Scientist: The target is a cupin from Pseudomonadota: MRRLAPAVLLAVAPLGAALAHGPADHAAPGAEKVTLLQRQPLARAPGTAIQMISVEYAPGQVSIPHRHPGAAFVYVVEGEVVSRLEGGQEVRYRAGQSWYEPPGVPHLVSRNASATRKARMVAVLVHGENEPVLEPLPAR

The starting minibinder is: LKNLSKYFRKKFPKFTDRQLKAALRFVKVYKNEYGFSIKEVYEKYKVYHPGLTYEDFKEMIKYLLKQ

The two are predicted to dock like this:
């Protein structure tokens, strides 16, 4: 008595998937490099903390839509970034420019504006010590 | 929900329901929709929500997926 018919699968690994994880160009969406720089409770606002992060976008890097339940303050250190919050328009930010993300507002577009140069930004995330800092948004 | 075992709550006492749901959301979006490995999801999650080892993260997710 046979339990299962064999499934013959051609193991076709799409070449694009392998290249999507390449180090320089066309990094997979959401693959930006994020580094925790510091995390601090705020003595003058008990129950509140800040988290400072560095975000590095490879050329062409796109982030996944997300939101911050707290607030986010973003400063562009290097290169150029295109950003769009829900309800707003796309804005291209250059090094030295900054933006604010109100609590809970979906960040629908965040990408490196350059296909050839990296971009880097620093973000300060303000949040309750017991709440999520980032919530990625499902496609639907 | 409130059906979490005493063992789970004792092991993860500082995680609110919102934080637990956020951890599941990281898995649902990054792994299930964008193809990241569970290790890669953990590495992203821990930047924003430090305090868990990889093994503890996996145990937490495994338990929460049964809920």
């Amino acid at each position: 008595m046979r339990r299962l018919a064999p499934a013959v699968l051609l193991a076709v690994a799409p070449l694009g998937a392998a290249l999507a994880h390449g180090p320089a160009d066309h990094a997979a969406p959401g693959a930006e490099k994020v580094t925790l720089l510091q995390r601090q409770p705020l003595a003058r606002a008990p129950g509140t903390a800040i988290q400072m992060i560095s975000v590095e976008y490879a050329p062409g890097q796109v982030s996944i839509p997300h939101r911050h339940p707290g607030a986010a303050f973003v400063y562009v250190v290097e290169g150029e970034v295109v950003s769009r919050l829900e309800g707003g328009q796309e804005v291209r930010y250059r090094a030295g420019q900054s933006w604010y993300e109100p609590p809970g507002v979906p960040h629908l577009v965040s990408r490196n504006a350059s296909a050839t140069r990296k971009a880097r930004m620093v973000a300060v995330l303000v949040h309750g010590e017991n709440e999520p800092v980032l919530e990625p948004l499902p496609a639907r | 929900l409130k059906n979490l075992s005493k063992y789970f709550r004792k092991k993860f006492p500082k995680f609110t329901d919102r934080q637990l749901k956020a951890a599941l959301r990281f898995v649902k979006v990054y792994k299930n929709e964008y193809g990241f490995s569970i290790k890669e999801v953990y590495e992203k999650y821990k930047v924003y929500h430090p305090g868990l080892t990889y093994e503890d993260f996996k145990e937490m997710i495994k338990y929460l997926l049964k809920q």

Every structure and outcome here is a computer prediction, with nothing measured in a lab.

Compared with the starting design, does V29N+Y48F improve binding?

Colleague: No, predicted binding declines sharply, so the start remains our baseline. On binder helix 2, Asn29 gains a backbone hydrogen bond to target Leu137 but gives up valine's packing against Leu137 and Pro138. On helix 3, Phe48 loses tyrosine's contacts with target Ile53 and Leu134. Either loss of nonpolar contact could be responsible.

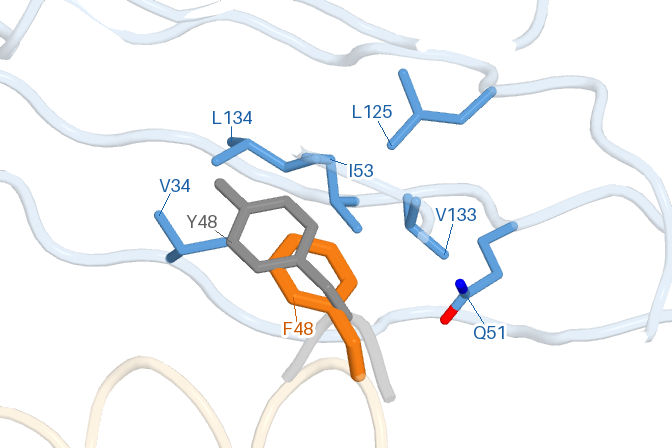
Y48F near target Ile53, Leu125, Val133 and Leu134, with the old side chain gray, the new one orange and target residues blue. These views use one predicted model apiece and draw its polar contacts as dashes; the text follows the consensus of the predictions, so the two can differ.

Scientist: Briefly: T16S+R25K and binding?

Colleague: The pair improves it in the prediction and becomes the baseline. The binder's loop residue Ser16 keeps threonine's bond to the target's Asn130 backbone. Lys25 stays against target Pro136, without arginine's hydrogen bond. Binder Gln19 gains bonds to the target backbone at Glu129 and Glu131, which may explain the improvement.

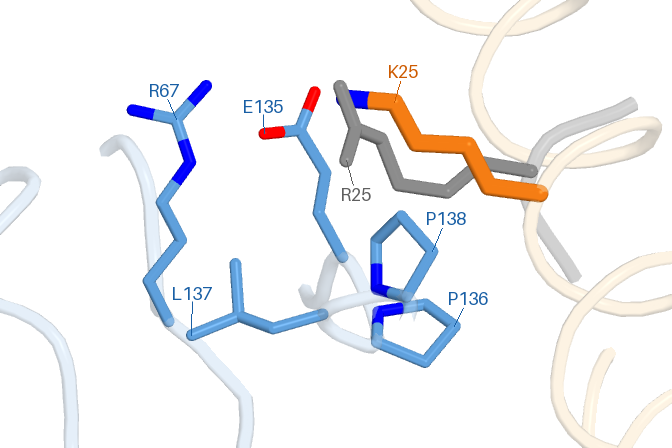
R25K beside target Arg67, Glu135 and Pro136.

Scientist: Does S16T+F26V sacrifice binding strength?

Colleague: Yes, a great deal of predicted strength. Binder position 16 keeps its contacts, but Phe26 spans target Leu134 and Pro136, whereas valine reaches only the proline. The smaller side chain probably leaves this hydrophobic patch underfilled.

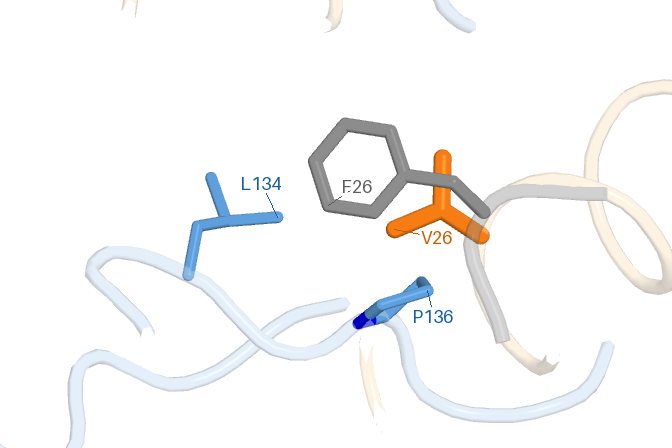
F26V beside target Leu134 and Pro136.

Scientist: Tell me whether R18K+Y34F binds better or worse than the baseline.

Colleague: Worse, as modelled. Binder Lys18 retains the salt bridge to target Glu131, and Phe34 still lies against target Pro29 and Ile64. These preserved contacts don't explain the decline.

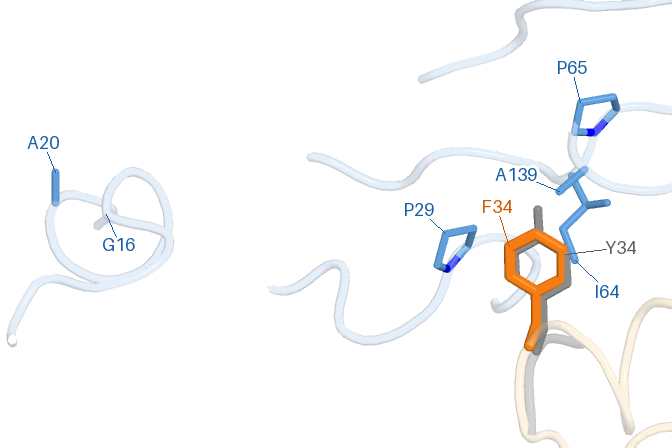
Y34F near target Pro29, Ile64 and Pro65.

Scientist: Should I prioritize S16P+A22L+F36N when choosing binders to make?

Colleague: No, deprioritize it; expected binding falls. Binder Leu22 adds contact with target Glu135, but Pro16, which has no hydrogen bond donor, loses the bond to target Asn130. Binder Asn36 trades aromatic packing on target Gly30 and Ala31 for a bond to Pro29's backbone. The losses may outweigh the gains.

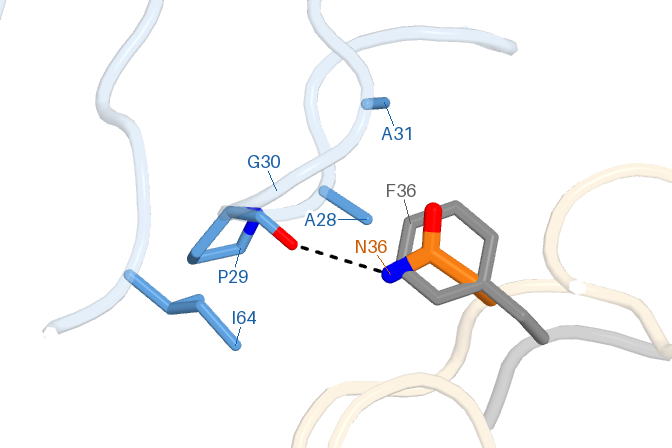
F36N beside target Pro29, Gly30 and Ala31.

Scientist: Does V29S+Y34V+Y48T improve on the baseline?

Colleague: No, predicted binding drops steeply. The original side chains cover target Pro136 and Pro138, Pro29 and Ile64, and Leu125, Val133 and Leu134, respectively. Shrinking all three plausibly removes too much hydrophobic surface, but the binder cannot be placed reliably, so its new contacts are unknown.

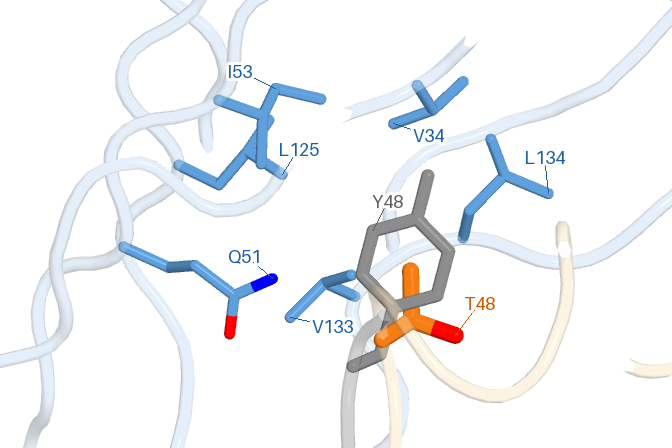
Y48T with target Leu125, Val133 and Leu134.

Scientist: Briefly: S16D+K44G+Y48V and binding?

Colleague: They severely impair predicted binding. Binder Asp16 only grazes target Asn130, Gly44 loses lysine's bond to target Gly30, and Val48 keeps target Val133 but loses Leu125 and Leu134. The binder also shifts position, perhaps because several anchors weaken together.

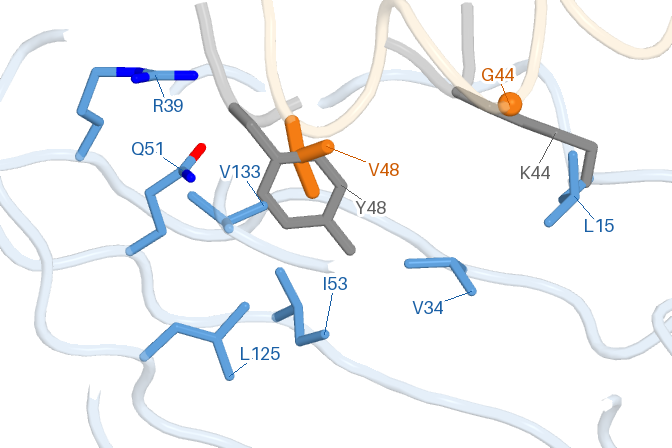
Y48V+K44G with target Arg39, Gln51, Leu125 and Val133.

Scientist: Does R18K+A22N+D56N sacrifice strength?

Colleague: No, computed strength improves, making this the baseline. Binder Asn22 keeps alanine's contact with target Pro132, reaches Glu135 and hydrogen bonds to Leu134's backbone. An amide suits exposed backbone, so this may be the benefit, though it isn't isolated. Binder Lys18 preserves the salt bridge, and position 56 stays off the interface.

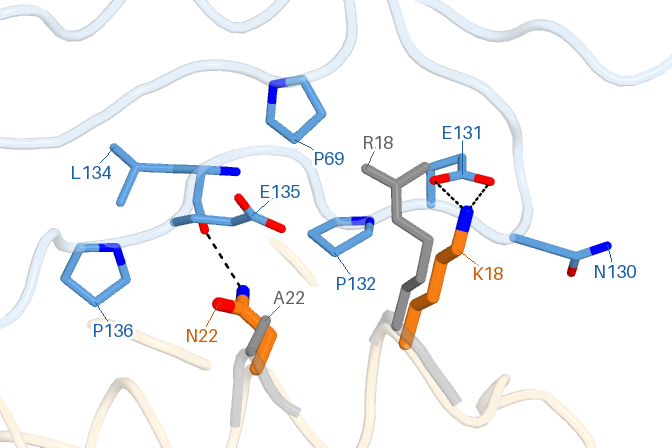
R18K+A22N near target Glu131, Pro132, Leu134 and Glu135.

Scientist: Does Y30T+E33L leave binding better or worse?

Colleague: Far worse, by prediction. Binder Tyr30 bridges target Ile64 and Pro136, while the shorter threonine reaches only Ile64. Binder Leu33 still touches target Pro138 but loses glutamate's bond to the Ala139 backbone. Either change could loosen helix 2.

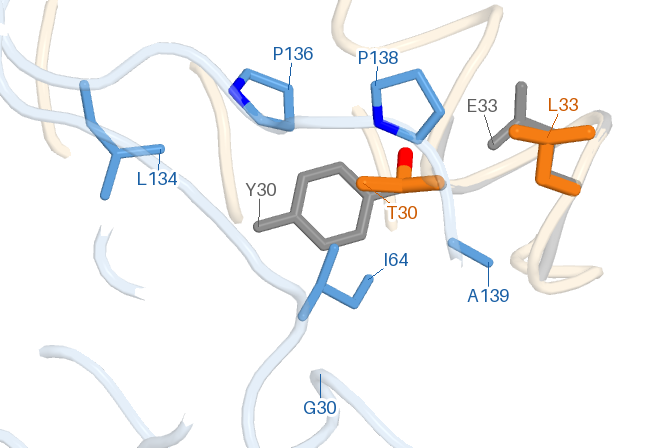
Y30T+E33L near target Ile64, Pro136, Pro138 and Ala139.

Scientist: Should I prioritize K28R+N32D+T53S?

Colleague: No particular reason; predicted binding is about unchanged, and the baseline stays. Binder Arg28 rests against target Pro138, which lysine only brushes, apparently to little benefit. Binder positions 32 and 53 make no lasting contact either way.

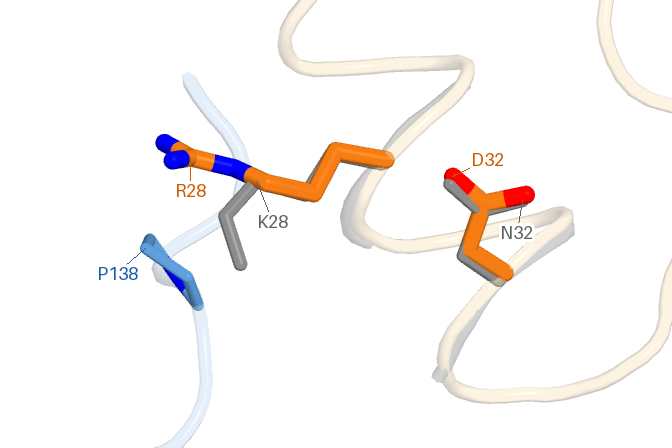
K28R+N32D with target Pro138.

Scientist: Does the V41T+Y45F design bind better than the baseline?

Colleague: No, modelled binding is on a par, so neither replacement is kept. Both sit on binder helix 3 without steadily touching the target, before or after, which probably explains the tolerance.

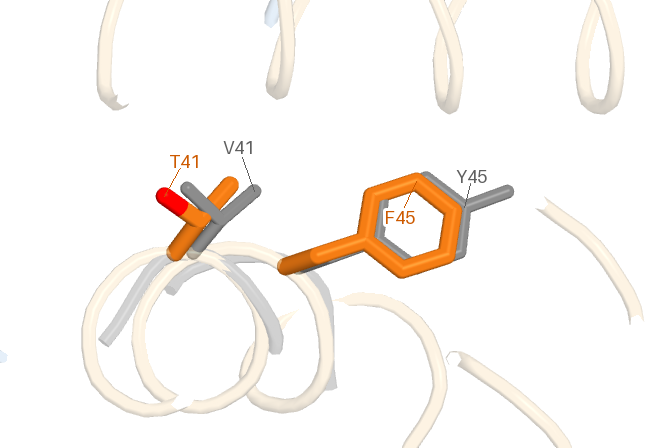
V41T+Y45F, with no target residue close enough to draw.

Scientist: Briefly: K28R+K46A+Y63E and binding?

Colleague: No appreciable predicted effect, so the baseline stands. This time binder Arg28 doesn't settle against target Pro138, suggesting a marginal contact. Binder positions 46 and 63 change charge but remain off the interface.

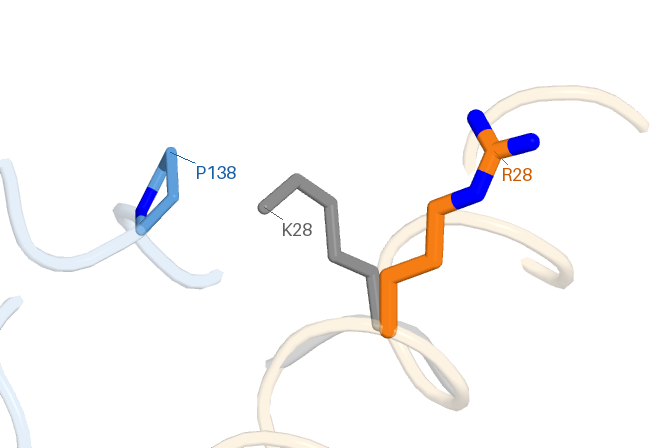
K28R with target Pro138.

Scientist: Does F36S+V47T+P50V sacrifice strength?

Colleague: Yes, the predicted loss is large. In the binder's loops, Ser36 loses phenylalanine's hold on target Gly30 and Ala31, and Val50 loses proline's on target Leu36. Binder Thr47 still meets target Val34, but without the backbone bond to Gln51. Reduced nonpolar packing may be the main cost.

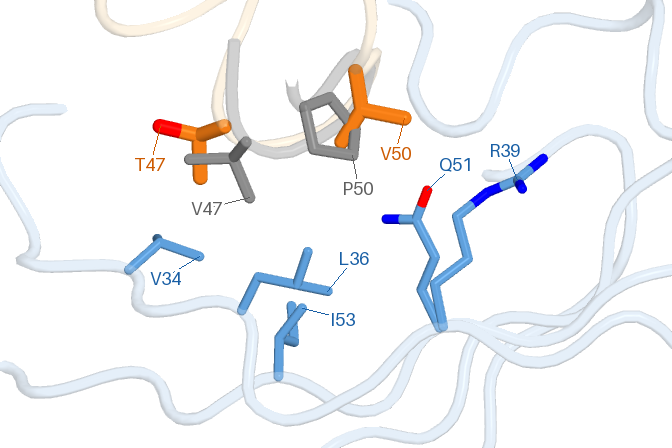
V47T+P50V near target Val34, Leu36 and Gln51.

Scientist: Tell me whether K18R+Y30F binds better or worse than the baseline.

Colleague: Worse, in the prediction. Binder Arg18 keeps the salt bridge to target Glu131, and Phe30 still spans target Ile64 and Pro136. Binder Pro50 loses target Leu36, but the replacements' own contacts offer no explanation.

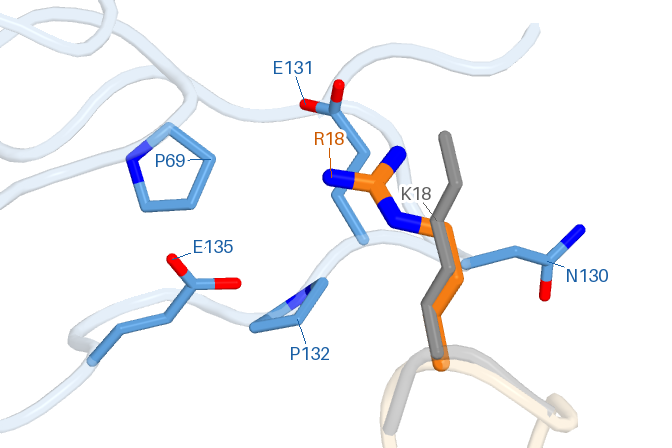
K18R beside target Glu131 and Pro132.

Scientist: Should I prioritize Q19L+V47A+Y48R?

Colleague: No, expected binding falls. Binder Leu19 cannot make glutamine's bond to the target's Glu129 backbone, and Ala47 offers target Val34 less surface. Binder Arg48 gains a salt bridge to target Glu32 and keeps Val133 and Leu134. Its long side chain may partly substitute for the ring, without offsetting everything lost.

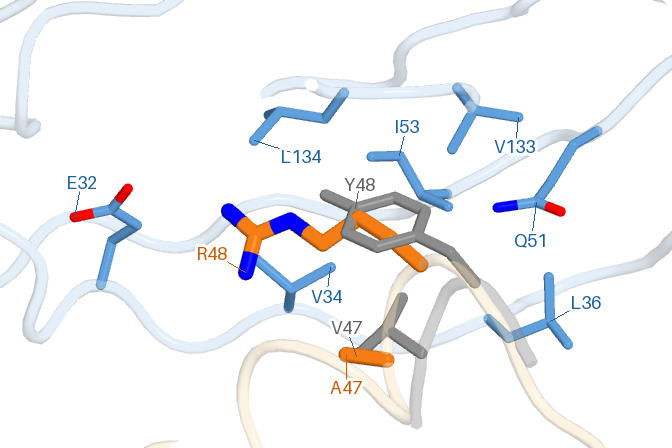
V47A+Y48R near target Glu32, Val34, Val133 and Leu134.

Scientist: Compared with the baseline, does K25Q+T53S improve binding?

Colleague: No, predicted binding is comparable, so the pair isn't kept. Binder Gln25 removes a positive charge near target Arg67 and adds a bond to Pro136's backbone, while Ser53 remains out of contact. Why that favorable-looking chemistry brings no gain is unclear.

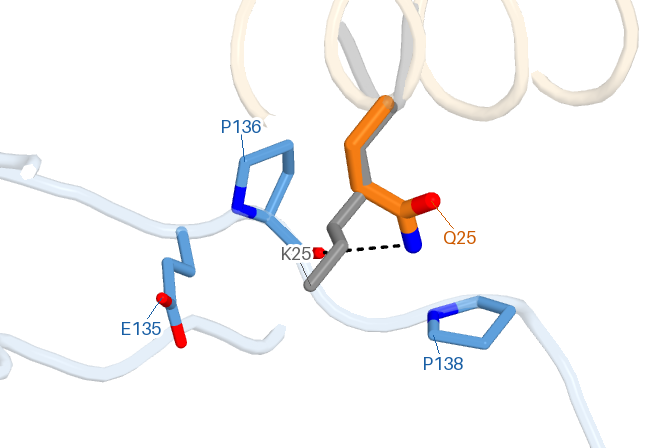
K25Q beside target Glu135, Pro136 and Pro138.

Scientist: Which design is best overall?

Colleague: The one carrying T16S+R18K+A22N+R25K+D56N. Its interface is confidently modelled, and it is predicted to bind far better than the start: LKNLSKYFRKKFPKFSDKQLKNALKFVKVYKNEYGFSIKEVYEKYKVYHPGLTYENFKEMIKYLLKQ

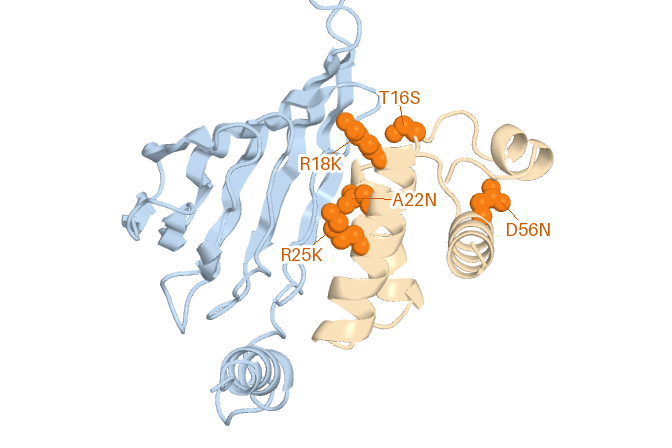
The final complex, with the target pale blue, the binder pale orange and side chains that differ from the start as orange spheres.

Scientist: What does this target want from a binder?

Colleague: The predictions favor broad nonpolar packing combined with hydrogen bonds to the target's loop backbone. On the binder, that means aromatic Phe26 and Tyr30, plus Val29, around target Pro136; Tyr34 against target Pro29 and Ile64; Phe36 over target Gly30 and Ala31; and Tyr48 on target Val133 and Leu134. Binder Val47 and Pro50 cover the target's strand residues Val34 and Leu36.

For polar contacts, they favor binder Ser16, Gln19, Asn22, Glu33 and Lys44 bonding to the target backbone, and Lys18 pairing with target Glu131.

They disfavor shrinking the packing residues or removing those hydrogen bonds, and even designs swapping an interface tyrosine for phenylalanine fare worse. Changes confined to the rim or beyond make little difference. Because the replacements come in groups, each position's preference remains an inference.